The target is the IclR-ED domain of ArcR, a probable HTH-type transcriptional regulator from Halobacterium salinarum.

Target sequence: LYRLGREEIDKLATQTRHTAHLVTESDGRQIVLYESMGEESVTTEYHLRMRETPRKLHTSAAGKSILAFLPEGRRETLISEIEFGTESSTPIGSPDALREQLATVRDQGYAINDEEEIHGIRSIGAPIRGRTEDVAGAVSVTAPKTRLQNAEFAGEVPALVMEAANIIEVRLET

The starting design is a minibinder of 66 residues: MEDDNMTPDDFLRWVAKRPHGFRKLRRLYYSGDLDNASDEEREIYDVFQANKDNNPELVRLVFGVR

Predicted starting complex, target first:
Amino acid sequence: LYRLGREEIDKLATQTRHTAHLVTESDGRQIVLYESMGEESVTTEYHLRMRETPRKLHTSAAGKSILAFLPEGRRETLISEIEFGTESSTPIGSPDALREQLATVRDQGYAINDEEEIHGIRSIGAPIRGRTEDVAGAVSVTAPKTRLQNAEFAGEVPALVMEAANIIEVRLET
Amino acid sequence: MEDDNMTPDDFLRWVAKRPHGFRKLRRLYYSGDLDNASDEEREIYDVFQANKDNNPELVRLVFGVR
Repeated sequence: LYRLGREEIDKLATQTRHTAHLVTESDGRQIVLYESMGEESVTTEYHLRMRETPRKLHTSAAGKSILAFLPEGRRETLISEIEFGTESSTPIGSPDALREQLATVRDQGYAINDEEEIHGIRSIGAPIRGRTEDVAGAVSVTAPKTRLQNAEFAGEVPALVMEAANIIEVRLET
Repeated sequence: MEDDNMTPDDFLRWVAKRPHGFRKLRRLYYSGDLDNASDEEREIYDVFQANKDNNPELVRLVFGVR
């Protein structure tokens, strides 16, 4: 995953000009495997948080993309372990609200985080899936809202993030 | 016609930009149910068929089997 994913993350950071991440999942928590910073990227509080501790999957675009495509039994188990509304660094208030977001992620193929984790920060994530129902990890792009505006956030950047994730998927299985 | 000149990498990336692109291609390829395919699914399928004979590694890359 790391070796093949690293090349695609570098391309993604170059293409978007923002920070790109390769993420994997272990025990219901996201782990950053690789980071590449594009020309217009800036160091943010988000970069520091991504390096500190493994976080639960529901808190980020990369994590939500993993969670949405996990086998249903595992996804529901992880949802049941979330304490909504008090200690979470996410505005998602209930299991049903999360399930609704994850259904959208499954339909469109990517997840968003629009100032949900950190004010002024946007991200887009997509899962690295196998030909089975397993999920190997995720790809994401993150930037300040001022540098990732609505047109890019809704169109071009999701396509690039999905491209990177889907190429890694195809390459892993060959 | 111009779709016939895609490199394997160009084709893979073109499909990869689309939501569920490889899964749509695989599903349609195995089912053969072109009558119920969306315009996008049909386009992906047609471009794959146009390129697979000139790029035999595409079958391996898309399906993971040799």

The site lies mainly along the target's C-terminal helix, where the nonpolar M162, I167 and V170 alternate with the polar or charged E163, N166, E169 and R171. Target E8 and K11 border it, as do F69, R106, D107 and R129. The binder meets this surface chiefly through its first two helices and the loop between them. All structures and outcomes described here are computed rather than measured, and real binding may differ.

## Mutant 1: positions 13 and 23

With R to Y at position 13 and R to D at position 23, the predicted association with the target deteriorates. In the starting design, which is the current lead, binder R13 forms salt bridges from the first helix to target E8 and E163, while binder R23 lies against target R129. The mutant cannot be placed reliably on the target. Tyrosine cannot replace those salt bridges, although either edit could be responsible.

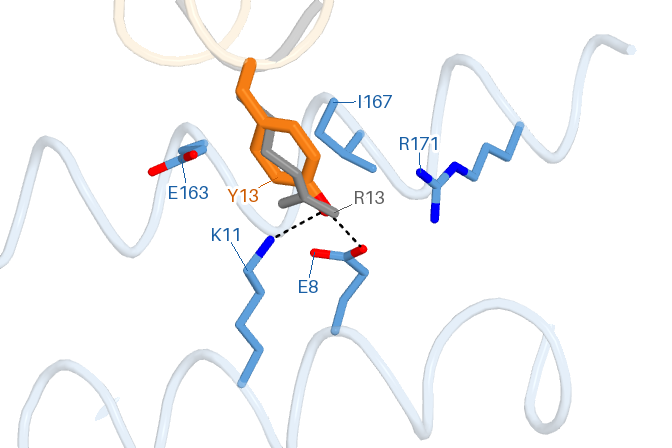
R to Y at position 13, with the old side chain in gray, the new one in orange, and target E8, K11, E163, I167 and R171 in blue. Throughout, dashed lines are the polar contacts of just the one model drawn; some don't hold up in repeat predictions, and the text doesn't count them.

## Mutant 2: positions 20, 26, 63 and 64

The mutant with H to E at position 20, R to W at 26, F to D at 63 and G to R at 64 is predicted to bind worse than the current lead. Binder H20 rests on target F69 and hydrogen-bonds to the backbone of R106 and D107, and binder R26 pairs with target E169. The edits may disturb these interactions, but no dependable structure emerges to show how.

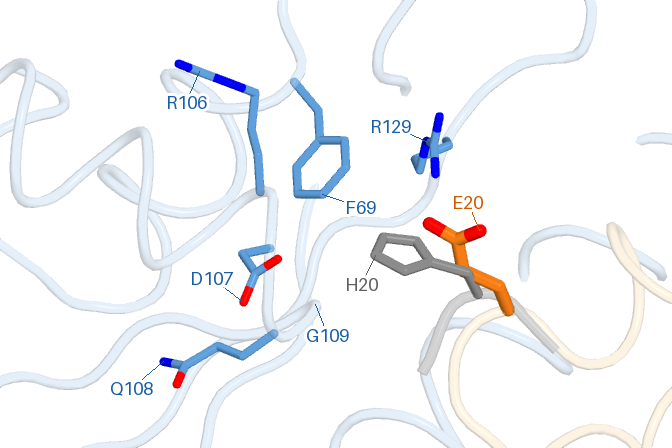
H to E at position 20, near target F69, R106, D107 and R129.

## Mutant 3: positions 17 and 20

Carrying K to I at position 17 and H to E at position 20, the design is expected to bind more weakly than the current lead. Its placement is uncertain. Isoleucine removes a positive charge that lies against target E163, and glutamate cannot donate hydrogen bonds to backbone carbonyls as binder H20 can. Either loss is a plausible cause.

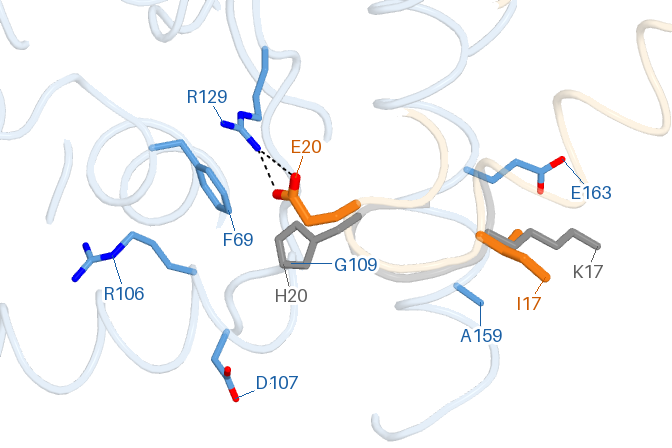
H to E at position 20 and K to I at 17, with target F69, R106, D107, A159 and E163.

## Mutant 4: positions 19 and 20

With P to F at position 19 and H to K at position 20, the modelled association weakens, leaving no well-defined complex. In the current lead, these loop residues touch target M162 and F69, respectively. Replacing a rigid proline and a compact ring together may loosen the loop's fit.

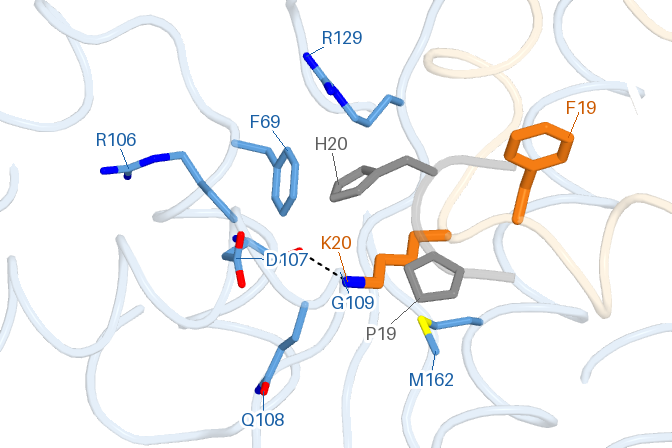
H to K at position 20 and P to F at 19, with target F69, R106, D107 and M162.

## Mutant 5: positions 20 and 23

The mutant with H to N at position 20 and R to S at position 23 is predicted to bind about as well as the current lead, which is retained. Binder N20 keeps the hydrogen bond to the backbone of target R106 and adds one to R129, while binder S23 bonds to target R129 and E133. These polar contacts may offset the lost packing against target F69 and M162.

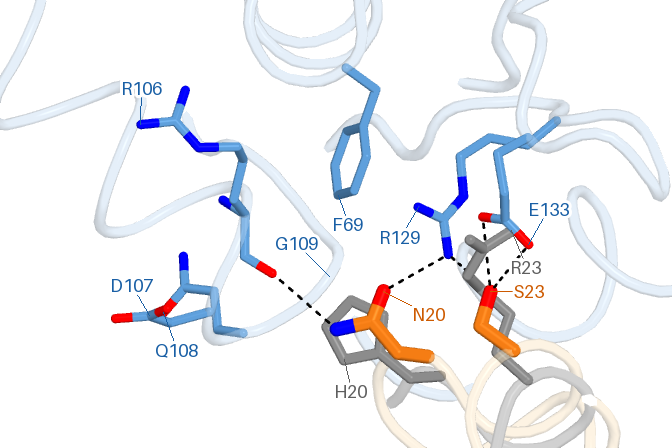
H to N at position 20 and R to S at 23, with target F69, R106, R129 and E133.

## Mutant 6: positions 17 and 61

Carrying K to R at position 17 and L to I at position 61, the design is predicted to be a stronger binder, and it becomes the current lead. Binder K17 merely rests against target E163, whereas R17 forms salt bridges with target E156 and E163 and lies against A159. In the fourth helix, binder I61 settles onto target V170 and T174, which leucine only grazes. Arginine's broad charged group and isoleucine's different branching may both help.

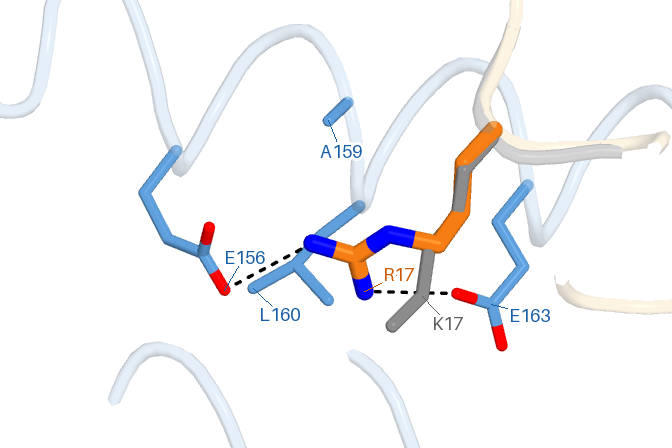
K to R at position 17, with target E156, A159, L160 and E163.

## Mutant 7: position 13

With R to D at position 13, the predicted association deteriorates sharply, and the binder has no reliable placement. Besides pairing with target E8 and E163, binder R13 lies along target K11 and I167. Aspartate is much shorter and oppositely charged, so it probably sacrifices this packing and repels both glutamates.

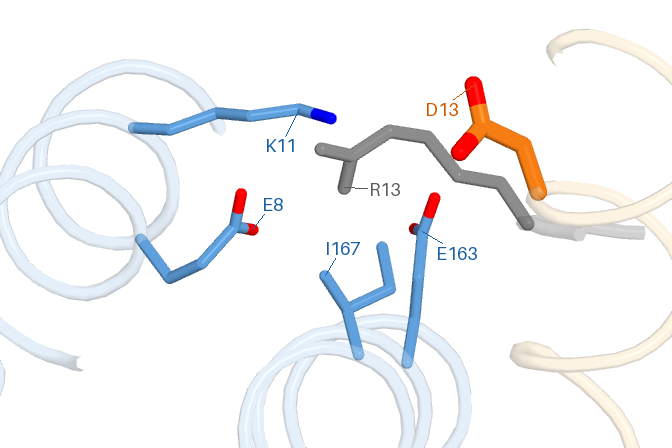
R to D at position 13, with target E8, K11, E163 and I167.

## Mutant 8: position 16

The mutant with A to Y at position 16 is predicted to bind far worse than the current lead. Binder A16 nestles among target E163, N166 and I167, close enough for its backbone to hydrogen-bond to the target helix. No convincing complex forms with tyrosine, probably because its ring has no room.

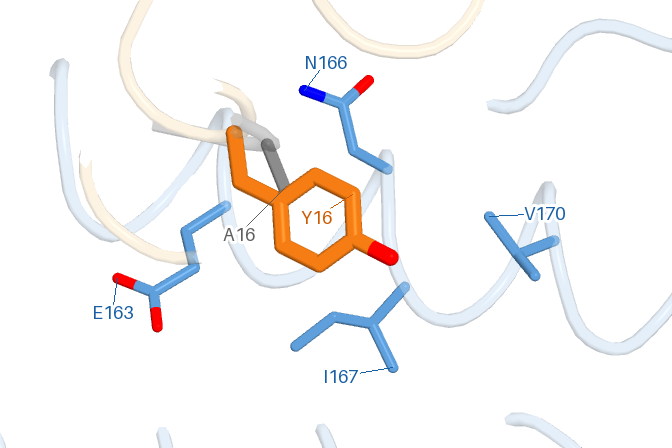
A to Y at position 16, with target E163, N166, I167 and V170.

## Mutant 9: position 46

Carrying D to R at position 46, the design is expected to bind slightly more strongly, and it becomes the current lead. This position lies in the binder's third helix, where neither side chain makes lasting contact with the target. The contacts do not explain the small gain.

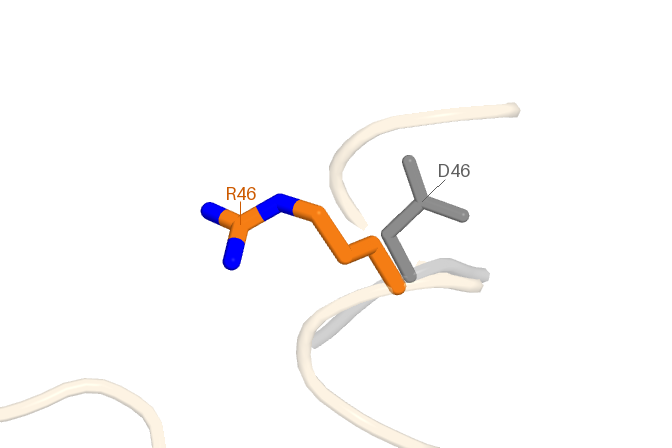
D to R at position 46, with no target residue close enough to draw.

## Mutant 10: positions 16, 40, 44 and 59

With A to G at position 16, E to L at 40, I to L at 44 and V to R at 59, the computed association weakens. Only position 16 among these engages the target. Glycine keeps the backbone hydrogen bond to target N166 but loses alanine's packing, and the salt bridge from binder D9 to target R171 also disappears. The missing methyl group is a likely cause, though the other edits may contribute.

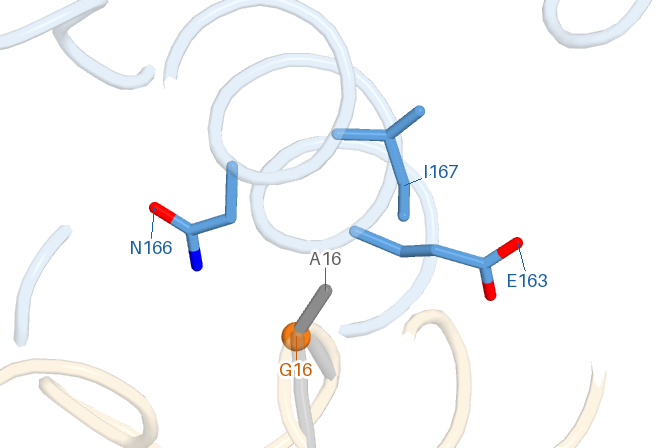
A to G at position 16, with target E163, N166 and I167.

## Mutant 11: positions 17, 28, 60 and 61

The mutant with R to K at position 17, L to V at 28, R to E at 60 and I to A at 61 is predicted to bind worse than the current lead. Binder K17 touches target E163 without a salt bridge, and binder A61 loses target T174 and scarcely reaches V170. This agrees with the proposed roles of binder R17 and I61, without isolating either.

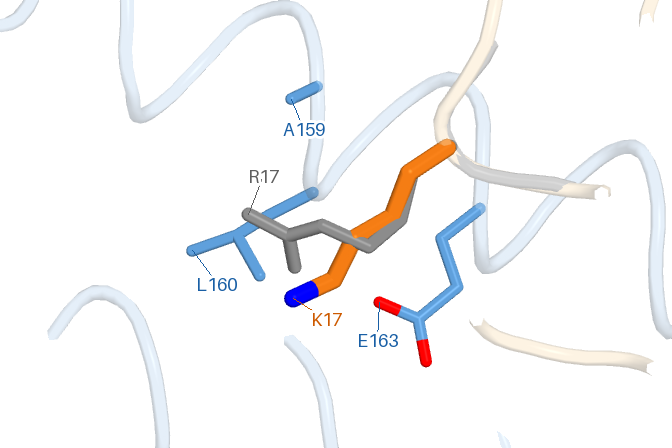
R to K at position 17, with target A159, L160 and E163.

## Mutant 12: positions 5 and 44

Carrying N to R at position 5 and I to L at position 44, the design is expected to bind much like the current lead, and it is not adopted. Neither position contacts the target consistently. Elsewhere, binder R23 gains a salt bridge to target E133 as binder R26 loses its bridge to target E169, shifts that may roughly cancel.

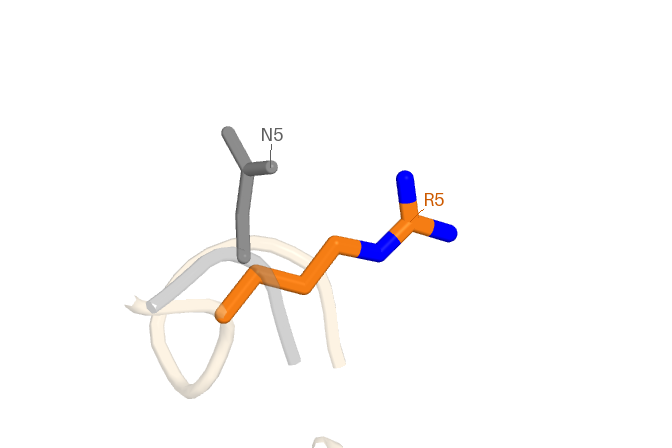
N to R at position 5, with no target residue near enough to show.

## Mutant 13: positions 27, 28, 40 and 54

With R to K at position 27, L to V at 28, E to A at 40 and N to A at 54, the predicted association holds, and the current lead stays. None of these residues engages the target steadily, before or after. Binder R26 exchanges its salt bridge with target E169 for packing against R131, one of several rearrangements with no evident net effect.

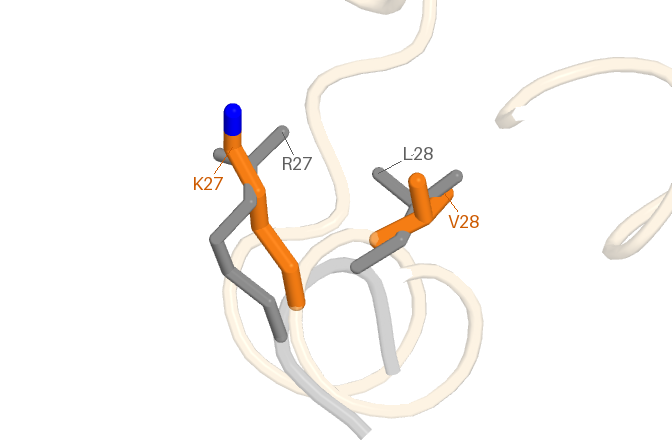
R to K at position 27 and L to V at 28, with no target residue within drawing range.

## Mutant 14: position 16

The mutant with A to N at position 16 is predicted to bind far worse than the current lead and cannot be positioned with confidence. Asparagine is much smaller than tyrosine, yet it too seems unable to fit where alanine meets target E163, N166 and I167. Burying its polar amide may add to the cost.

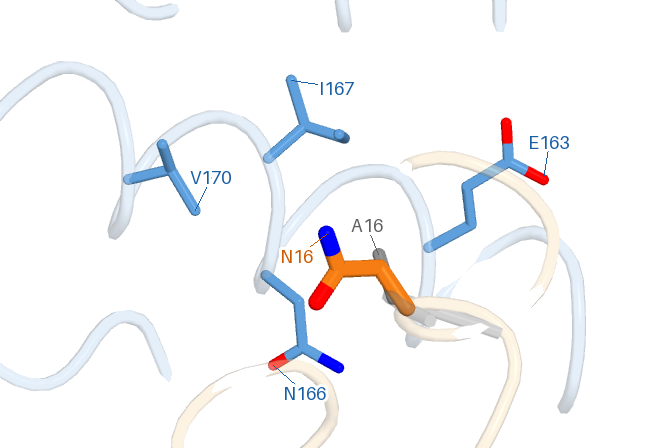
A to N at position 16, with target E163, N166, I167 and V170.

## Mutant 15: positions 16, 17, 22 and 61

Carrying A to N at position 16, R to F at 17, F to M at 22 and I to W at 61, the design is expected to be a far weaker binder than the current lead. Its modelled placement is unreliable. The edits remove the charge of binder R17 and replace F22 and I61, both of which lie against target V170. Since asparagine at 16 causes a large predicted loss alone, the other edits cannot be judged.

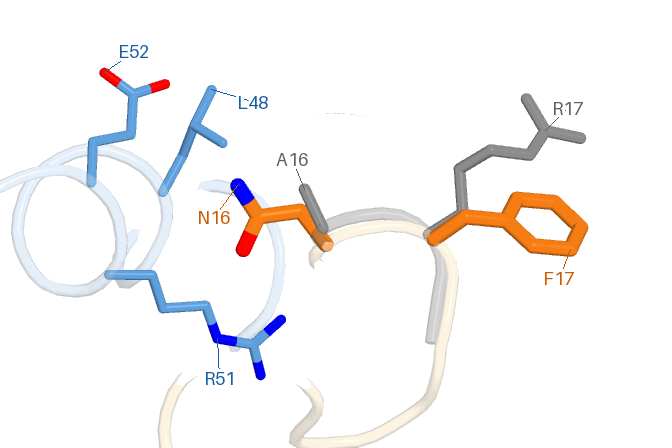
A to N at position 16 and R to F at 17, with the old binder superimposed on the new pose beside target L48, R51 and E52.

## Mutant 16: position 63

With F to D at position 63, the modelled association is about unchanged, and the edit is not kept. Binder F63, in the fourth helix, only brushes target R131, and aspartate makes no persistent contact, so the ring appears dispensable. The bridge from binder D9 to target R171 is also lost without a clear penalty.

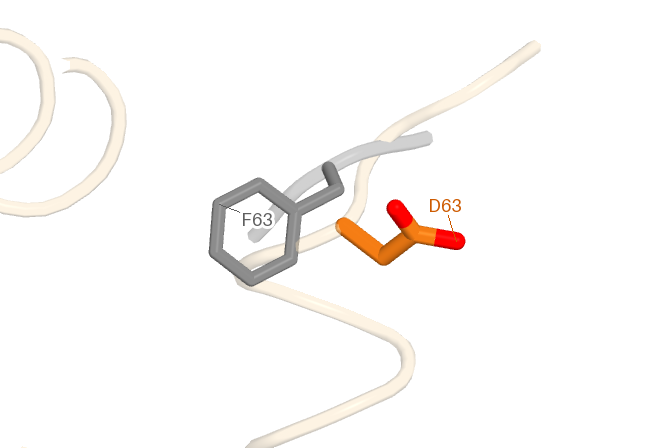
F to D at position 63, with no target residue close enough to draw.

## Mutant 17: positions 61 and 66

The mutant with I to F at position 61 and R to H at position 66 is predicted to bind far worse than the current lead. Binder F61 only skims target V170 and T174, and binder R17 loses its salt bridge to target E163. New contacts between binder H66 and target R131 do not compensate. The bulky phenyl ring may unsettle the interface, although its effect is not isolated.

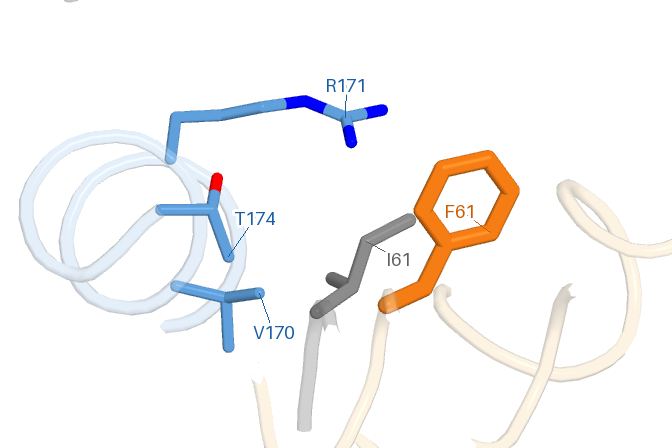
I to F at position 61, with target V170, R171 and T174.

## Mutant 18: positions 3, 35, 44 and 59

Carrying D to L at position 3, D to E at 35, I to L at 44 and V to A at 59, the design is predicted to bind more strongly, and it becomes the current lead. None of these positions touches the target steadily, and binder A16 and R26 lose a backbone hydrogen bond to target E163 and a salt bridge to target E169, respectively. The contacts leave the gain unexplained.

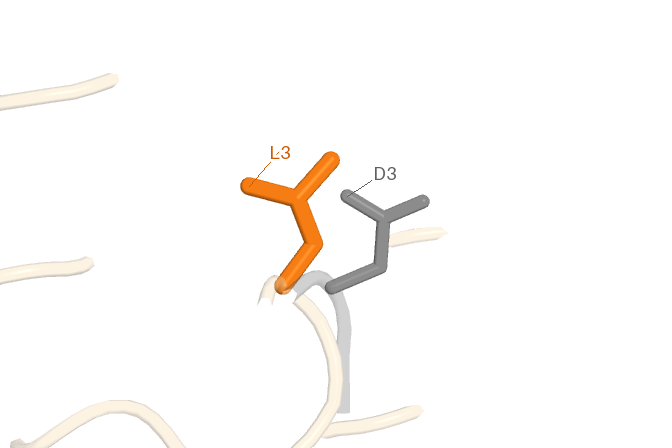
D to L at position 3, with no target residue near enough to show.

## The final design and what the target favors

Mutant 18 is the best design overall, combining its own edits with those of mutants 6 and 9. Its predicted binding is far better than that of the starting design, and its interface is modelled with moderate confidence.

Final sequence: MELDNMTPDDFLRWVARRPHGFRKLRRLYYSGDLENASDEERELYRVFQANKDNNPELARIVFGVR

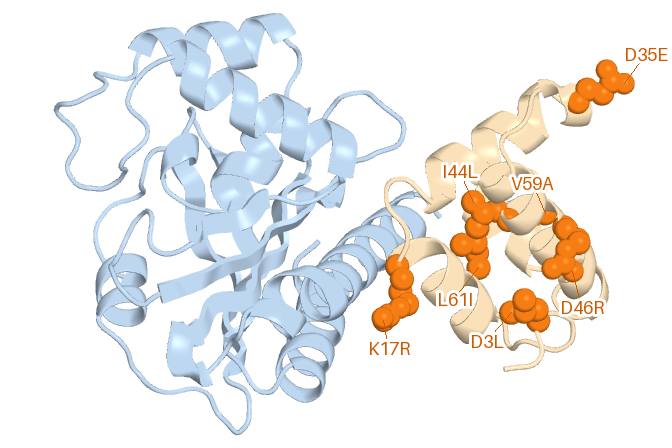
The final complex, with the target in pale blue, the binder in pale orange and side chains that differ from the start as orange spheres.

The predictions favor a binder helix that holds a small residue against the target's C-terminal helix, flanked by long, positively charged side chains. The clearest evidence supports alanine at position 16, against target E163, N166 and I167, and arginine at 13, paired with target E8 and E163. Arginine at 17, also beside target E163, and isoleucine at 61, against target T174, are favored together, although neither is tested alone.

Around this core, binder P19, H20 and F22 cover target M162, F69 and V170. Position 20 seems to suit a compact hydrogen-bond donor, either histidine or, alongside serine at 23, asparagine. Positions away from the interface tolerate more change and sometimes bring gains that the contacts cannot explain.

The predictions argue most strongly against aspartate at 13 and side chains larger than alanine at 16. Less directly, combined edits count against glycine at 16, glutamate or lysine at 20, and either alanine or an aromatic ring at 61.